# Mutating a minibinder against a DUF3455 domain-containing protein

The target, a DUF3455 domain-containing protein from Alphaproteobacteria: MIGLLALATVSIHGCPIENAKYVLRHTPDVTAFFKPVDRSPDWPGGLAWGVHSKKTGKTSWWLPWNGGSDNLQNIASTTDVAAEDWRPPNPDGGPRPLGNREFLSMDVDYNIIDEIPQRGRLAPAHILIPDAGSSQDNVFVAKQFFDLASCTGTGG

The starting minibinder, 71 residues long: RRRRRRIAIIRHTRRFREGGEFVEENLDFRIKNSNGRTFLRKVFRVVDALLEEGEDDDDAEVDIEIEFYEE

Co-folded model of the target and the binder:
């Protein structure tokens, strides 16, 4: 009677976004997660998206944002957000040194979520970062789905 | 405001053998969007990812069907 659905359901449903851990569907050596960062007018979600490769030991860091005339959801390259002196980059004159990538998030039923990830919201169940069409977007993992694999810190 | 919502259903089916048995995995992706300018772009991004997943698996048969609706 206890835990009939507790182990599976808690990991899939109702996960606060800052507790969510993702695995790349067919390349489990690649993981991803969100890390809270300072909000700014250009980065209102207050989150960074970290993509970690177990094979290289490296983490690439990205900031979700809405941009362009079509309300496209994107991630913008940034430096190591875990560094003590990191701060959100300049909005208007600052380059995006590694460019942008599209960012698609989906719920458990694969419905597209039209809002960028934000602190205080529930984690998307699936995330897709499509292949960049530009050579300026040159730090990339794979054109696969990241699936929510665990929810650390949840007591649910 | 009375905007019609566009829906695409992408049916992804994989058929393969595992441990000597035939296995079928079915997954429906559901894309709902009122913005017509990005709707098809999102559909094709999902389809492209699904095609990428199937490229290296010679033992699997992959079927992708796309249906479009308006509501």
């Amino acid at each position: 009677m206890i835990g009939l659905l507790a182990l599976a359901t808690v990991s899939i449903h109702g996960c606060p976004i800052e507790n969510a851990k993702y695995v790349l569907r067919h390349t489990p050596d690649v993981t991803a997660f969100f890390k809270p960062v300072d909000r700014s007018p250009d980065w209102p979600g207050g989150l960074a998206w970290g993509v970690h490769s177990k094979k290289t030991g490296k983490t690439s860091w990205w900031l979700p944002w809405n941009g362009g005339s079509d309300n496209l959801q994107n991630i913008a390259s940034t430096t190591d957000v875990a560094a003590e002196d990191w701060r959100p980059p300049n909005p208007d004159g600052g380059p995006r040194p590694l460019g942008n990538r599209e960012f698609l998030s989906m719920d458990v039923d694969y419905n597209i979520i039209d809002e960028i990830p934000q602190r205080g919201r529930l984690a998307p169940a699936h995330i897709l970062i499509p292949d960049a069409g530009s050579s300026q977007d040159n730090v990339f993992v794979a054109k696969q789905f990241f699936d929510l694999a665990s929810c650390t810190g949840t007591g649910g | 405001r009375r905007r019609r919502r566009r829906i695409a259903i992408i049916r992804h089916t994989r058929r393969f053998r595992e441990g000597g048995e035939f296995v079928e995995e079915n997954l429906d992706f559901r894309i709902k969007n009122s913005n017509g300018r990005t709707f098809l772009r999102k559909v094709f991004r999902v389809v492209d990812a699904l095609l990428e997943e199937g490229e290296d698996d010679d033992d699997a048969e992959v079927d992708i069907e796309i249906e479009f609706y308006e509501e």

The binder meets the target mainly through its second strand and its helix. The strand runs along the target loop carrying Y110 and I112. The helix covers a hydrophobic patch made of target L104, L128, P130 and F145. Around this patch, target R25, D70, E102, D114 and K143 offer salt bridges.

All structures and outcomes here come from computation, and no affinity has been measured. Each trial applies a pair of binder mutations to the running best, initially the starting design.

## Trial 1: D48E and A49N

D to E at position 48 with A to N at position 49 is predicted to weaken binding. On the starting helix, D48 forms a salt bridge with target K143, while A49 sits against target L128 and F145. The variant cannot be placed reliably. A polar amide plausibly suits that hydrophobic spot poorly, though the longer acid may share the blame.

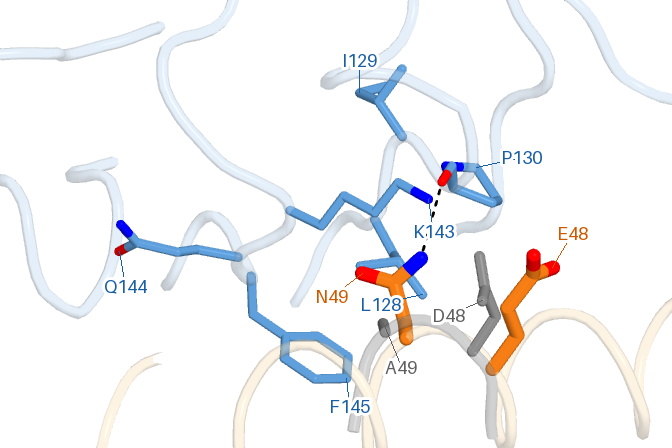
A49N and D48E near target L128, K143 and F145, with old side chains gray, new ones orange and target residues blue. Throughout, dashed lines are the polar contacts of just the one model drawn; a bond that most other predictions lack is treated as absent in the text.

## Trial 2: T38L and E53S

Changing T to L at position 38 and E to S at position 53 leaves predicted affinity about the same, and neither mutation is kept. L38 retains threonine's contact with target L72 and adds target D70. S53 gives up the salt bridge to target R25 and the hydrogen bond to target H26, which it now only grazes. Either those polar contacts contribute little or the leucine compensates.

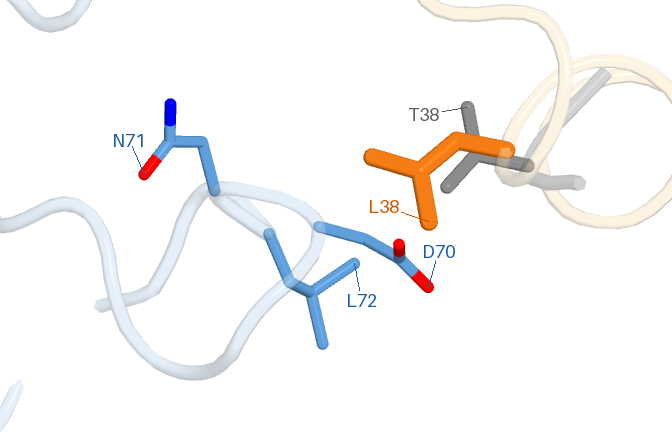
T38L beside target D70, N71 and L72.

## Trial 3: F29L and R30H

F to L at position 29 and R to H at position 30 make little difference in silico, so the running best stands. On the strand, the smaller L29 still touches target Y110 but no longer reaches target F145. The backbone hydrogen bonding of position 30 moves from target Y110 to D109 and N111, suggesting some play in how the strand meets this loop.

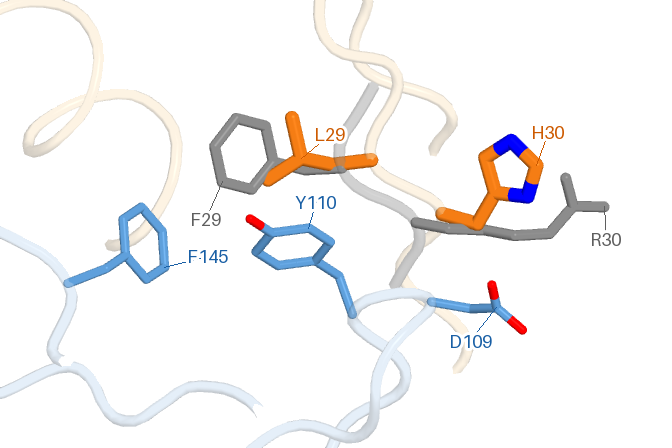
F29L and R30H near target D109, Y110 and F145, with the old binder laid onto the new pose.

## Trial 4: R37W and A49G

R to W at position 37, together with A to G at position 49, is expected to reduce affinity sharply. No dependable complex emerges. Tryptophan cannot reproduce the salt bridge from the binder's loop to target D70. Glycine removes the methyl group facing target L128 and F145, and it also tends to destabilize helices. Either loss could matter.

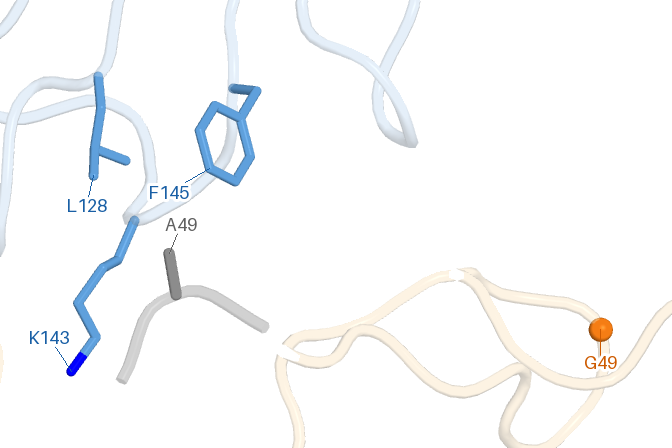
A49G near target L128, K143 and F145, with the variant laid onto the earlier design's pose.

## Trial 5: D48E and L50Y

The variant with D to E at position 48 and L to Y at position 50 underperforms in silico, and its placement is uncertain. In the running best, L50 rests against target F145, where a bulkier, hydroxyl-bearing ring may fit badly. However, E48 also appears in trial 1, so lengthening the acid that pairs with target K143 is another candidate.

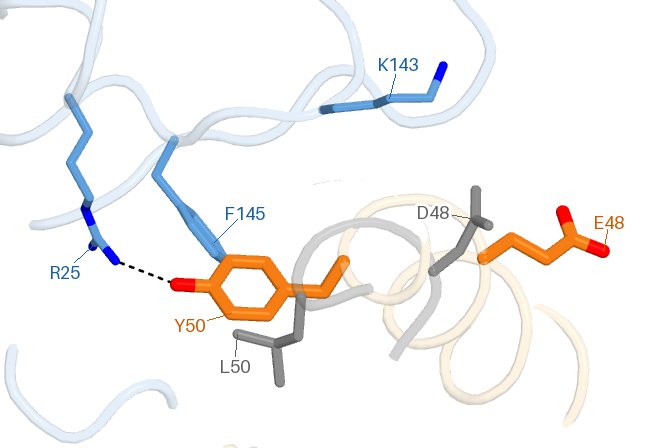
L50Y and D48E with target R25, K143 and F145.

## Trial 6: L27T and R45Y

L to T at position 27 and R to Y at position 45 are predicted to strengthen binding greatly, and this design becomes the running best. T27 touches target Y110, as the leucine does. On the helix, R45 forms a salt bridge with target E102 and lies across target L104 and P130. Y45 hydrogen-bonds to that same glutamate and packs against all of these neighbours.

Tyrosine seems well matched to this boundary, offering a rigid ring to the hydrophobic surface and a hydroxyl to the acid. That makes it a plausible source of the gain, but the two mutations are not tested separately.

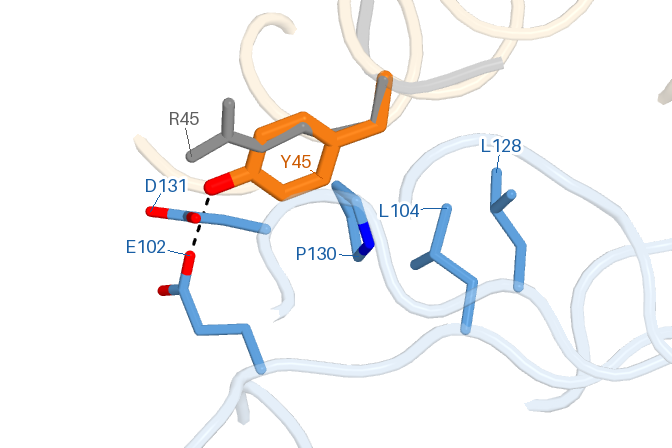
R45Y among target E102, L104, L128 and P130.

## Trial 7: R30K and E53W

Predicted binding holds steady with R to K at position 30 and E to W at position 53, and the pair is not kept. K30 preserves the running best's backbone hydrogen bonds to target Y110 and I112, but loses arginine's bond to the target D109 backbone. W53 trades the salt bridge to target R25 for packing against target V141, K143 and Q144, plus a hydrogen bond to the K143 backbone. Nearby, binder E52 gains a salt bridge to target K143 while binder A49 leaves target F145, so gains and losses may cancel.

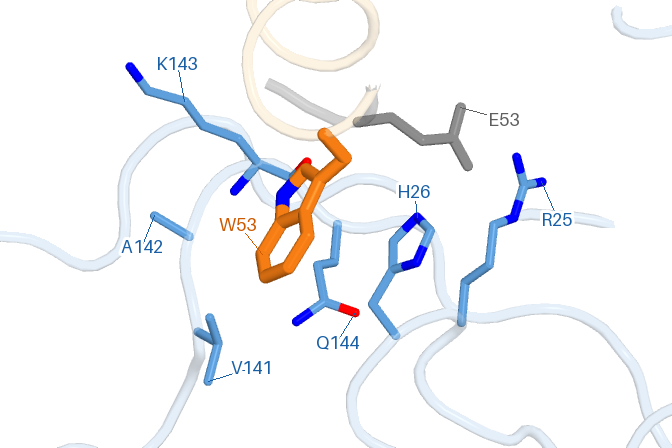
E53W near target R25, H26, V141, K143 and Q144.

## Trial 8: R30L and R41I

R to L at position 30 with R to I at position 41 is expected to hurt badly. The binder no longer has a well-defined position on the target. In the running best, R30 hydrogen-bonds to the backbone of target D109, and R41 pairs with target E102 while touching target L72. Aliphatic side chains can supply neither polar interaction, which may explain the drop.

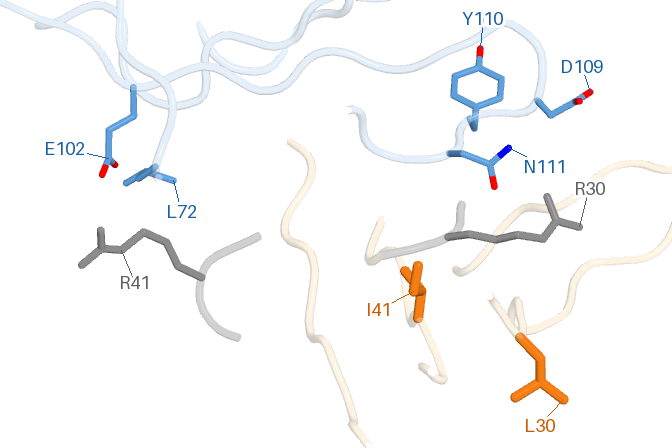
R30L and R41I near target L72, E102, D109 and N111, with the variant laid onto the earlier design's pose.

## Trial 9: F29H and Y45S

F to H at position 29 plus Y to S at position 45 is predicted to weaken binding severely, leaving no trustworthy model of the complex. Binder F29 lies against target M106, Y110 and F145, a nonpolar setting that probably suits histidine less well. Serine keeps a hydroxyl at position 45, but is presumably too short to reach target E102 or cover target L104 and P130.

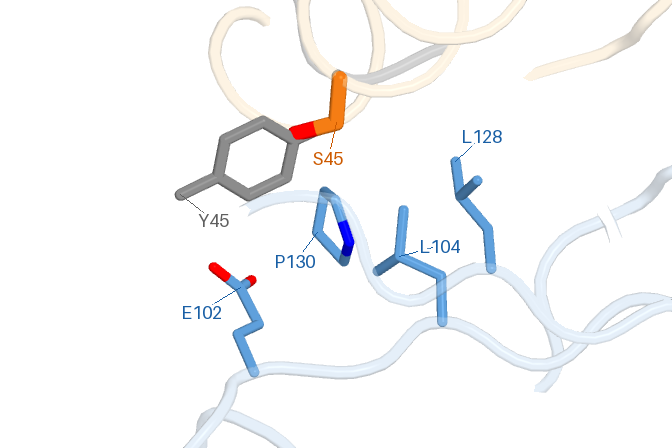
Y45S facing target E102, L104, L128 and P130.

## Trial 10: E52A and D56R

E to A at position 52 and D to R at position 56 are expected to enhance affinity, and both join the running best. A52 still touches target K143. Whereas D56 has no lasting contact, the longer R56 reaches target H26 and Q144. Binder R37 also regains its salt bridge with target D70. The added reach may help, as may relieving charge repulsion at this acidic end of the helix.

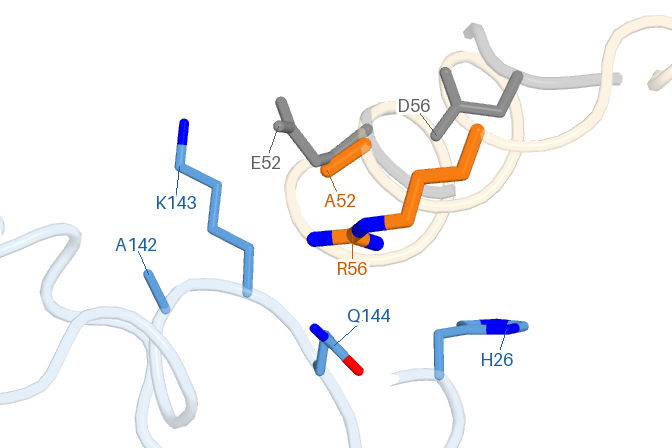
D56R and E52A beside target H26, K143 and Q144.

## Trial 11: I31V and L50M

With I to V at position 31 and L to M at position 50, the design underperforms in silico. Position 31 still meets target I112 and position 50 still meets target F145, so the contacts do not explain the loss. A smaller valine or a more flexible methionine might simply fit less snugly.

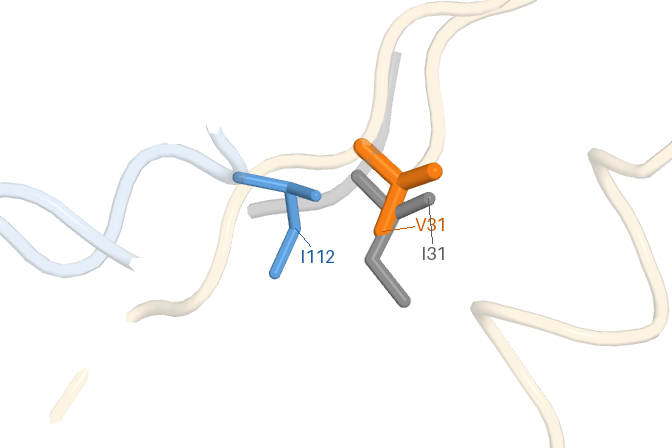
I31V against target I112.

## Trial 12: V46I and D63E

V to I at position 46 and D to E at position 63 are neutral in silico and are not carried forward. From the helix, V46 only brushes target L104, I112 and L128. Isoleucine's extra carbon makes firmer contact with target L104, without evident benefit. Position 63, on the third strand, has no stable target contact with either acid.

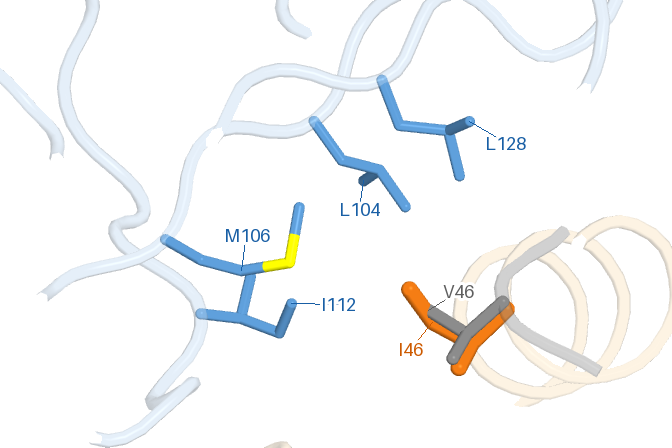
V46I among target L104, M106, I112 and L128.

## Trial 13: R11H and E55A

Expected affinity is essentially unchanged by R to H at position 11 and E to A at position 55, so the running best stays. Position 11 is on the first strand and position 55 on the helix. Neither engages the target consistently before or after mutation, which fits the result.

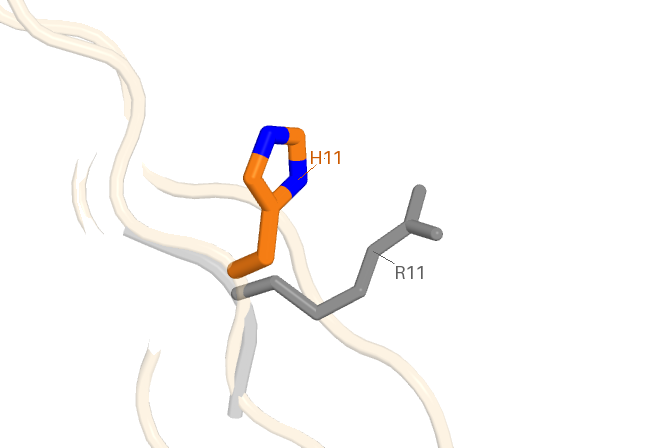
R11H, with no target residue close enough to be drawn.

## Trial 14: L50M and Y69E

Combining L to M at position 50 with Y to E at position 69 is expected to reduce affinity substantially. Here M50 loses leucine's contact with target F145, although binder N35 gains packing against target D70. Methionine is shared with trial 11, which casts suspicion on it. Position 69 has no steady target contact in either form, but replacing a strand tyrosine with glutamate could unsettle the binder's own fold.

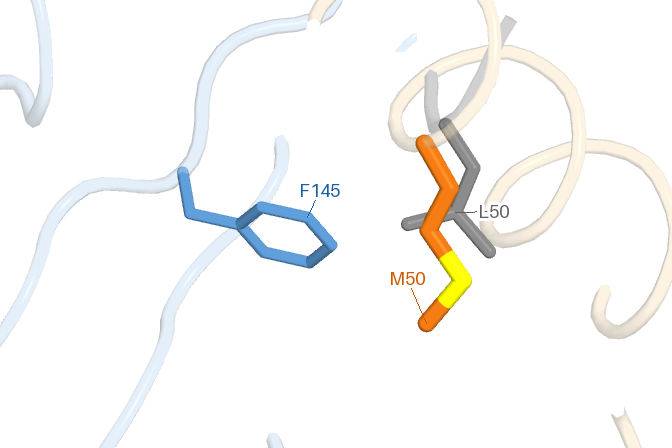
L50M beside target F145.

## Trial 15: E25L and E53H

E to L at position 25 and E to H at position 53 are predicted to weaken binding. Binder position 25, previously without a steady contact, merely grazes target L5. H53 abandons target R25 and H26 to hydrogen-bond with the target A142 backbone and lie against target K143 and Q144. Binder R56 loses its own contact with Q144, hinting at competition for space. Binder T38 gains a hydrogen bond to the target D70 backbone, apparently too little to compensate.

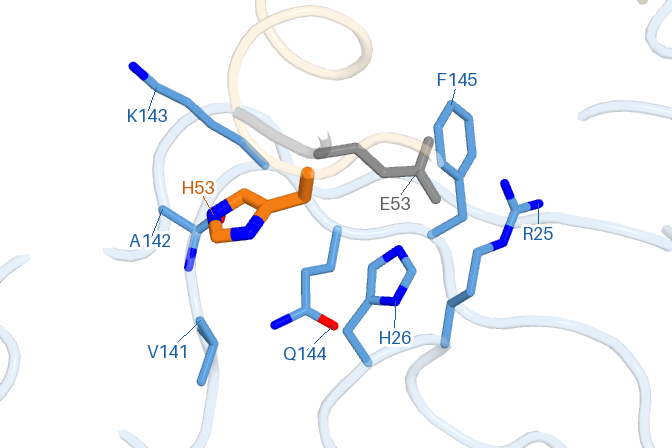
E53H near target R25, H26, A142, K143 and Q144.

## Trial 16: I31V and V46I

I to V at position 31 with V to I at position 46 roughly matches the running best in silico and does not replace it. V31 keeps its contact with target I112, and I46 now presses against target L104 and I112. The larger residue may make up for the smaller one. Alternatively, V31 is harmless and the loss in trial 11 comes from methionine.

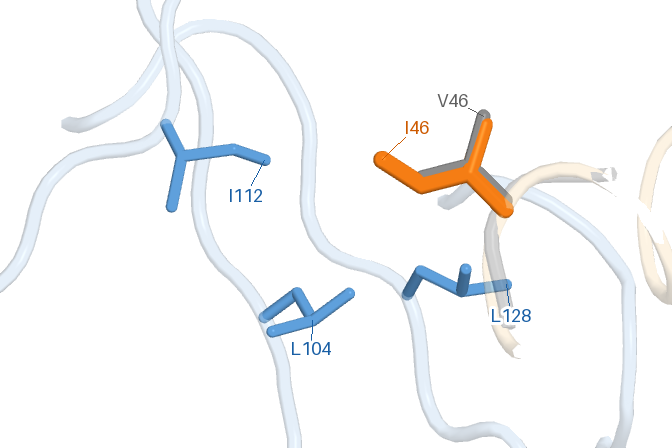
V46I with target L104, I112 and L128.

## Trial 17: R30L and V46N

R to L at position 30 and V to N at position 46 are expected to hurt greatly, and the binding mode becomes uncertain. Leucine lacks the side-chain donor that R30 offers to the target D109 backbone. Asparagine would put a polar group beside target L104, I112 and L128. Both changes look unfavorable, and although L30 also accompanies the large loss in trial 8, neither trial isolates it.

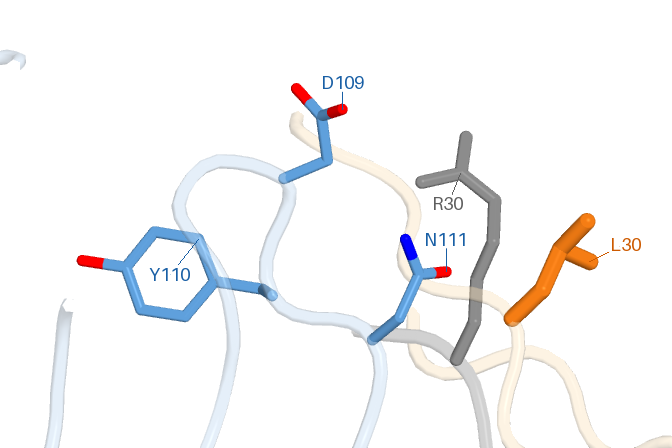
R30L near target D109, Y110 and N111, with the variant laid onto the earlier design's pose.

## Trial 18: E25Y and R30N

Mutating E to Y at position 25 and R to N at position 30 is expected to reduce affinity. Binder Y25 finds no lasting partner. N30 keeps the backbone pairing with target Y110 and I112, but hydrogen-bonds to target N111 in place of D109. Binder R37 also stops packing against target D70. Losing the positive side chain near target D109 may be costly, though binder E25 is replaced both here and in trial 15.

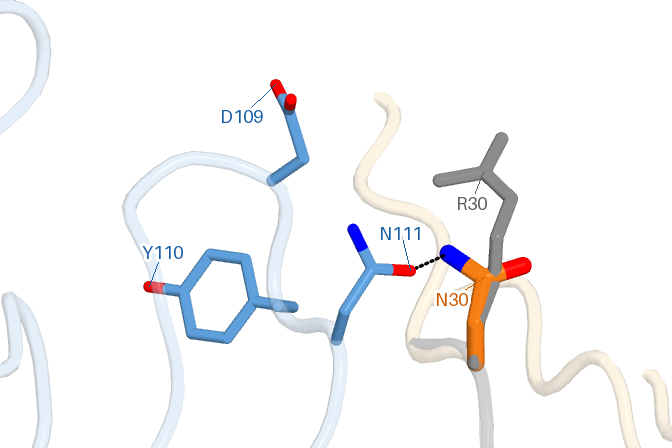
R30N beside target D109, Y110 and N111.

## Trial 19: T38H and E53N

The pair T to H at position 38 and E to N at position 53 underperforms in silico. H38 keeps threonine's contacts with target D70 and L72 and adds a hydrogen bond to the D70 backbone, while binder R37 loses its packing there. N53 lets go of target R25 and H26. Since trial 2 tolerates a similar loss at position 53, the missing salt bridge is unlikely to be the whole explanation.

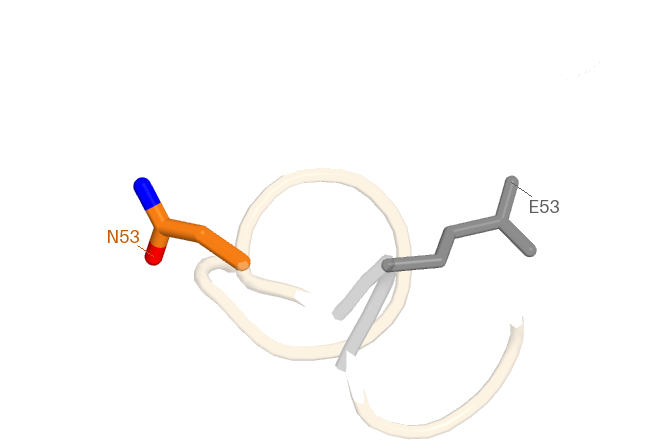
E53N, with the old binder laid onto the new pose and no target residue close enough to be drawn.

## The best design and what the target wants

The best design comes from trial 10 and far outperforms the start in silico. It carries L to T at position 27, R to Y at position 45, E to A at position 52 and D to R at position 56, and its interface is predicted with confidence.

Its sequence: RRRRRRIAIIRHTRRFREGGEFVEENTDFRIKNSNGRTFLRKVFYVVDALLAEGERDDDAEVDIEIEFYEE

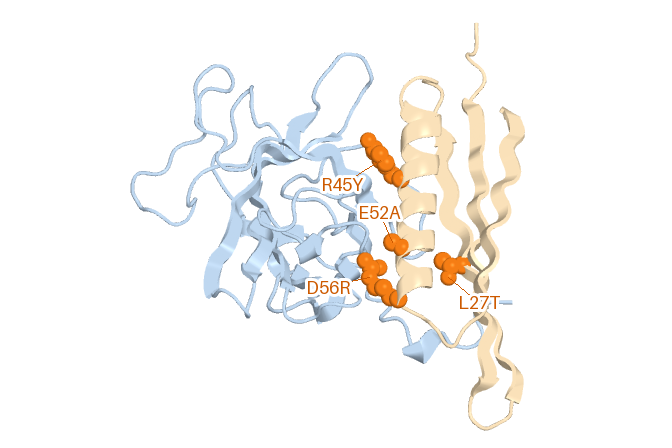
The whole final complex, with the target pale blue, the binder pale orange and side chains that differ from the start as orange spheres.

The predictions favor a binder strand that pairs its backbone with target Y110 and I112, with hydrophobic side chains at positions 29 and 31. At position 30, arginine, lysine and histidine appear acceptable, whereas designs carrying leucine or asparagine fare worse.

On the helix, they favor tyrosine at position 45 to span target E102, L104 and P130. Valine or isoleucine at 46, alanine at 49 and leucine at 50 complete the cover of the hydrophobic patch. Around it, binder R37, R41, K42 and D48 pair with target D70, E102, D114 and K143, respectively. Toward the end of the helix, the preferred combination is a small residue at 52 and an arginine at 56 that reaches target H26 and Q144. Binder E53 pairs with target R25, but seems replaceable in some contexts.

Because the mutations come in pairs, these individual preferences remain inferences. Taken together, the predictions argue against polar residues at binder positions 29, 46 and 49, shrinking 45 or 49, putting methionine or tyrosine at 50, and exchanging the arginines at 30, 37 or 41 for hydrophobic side chains.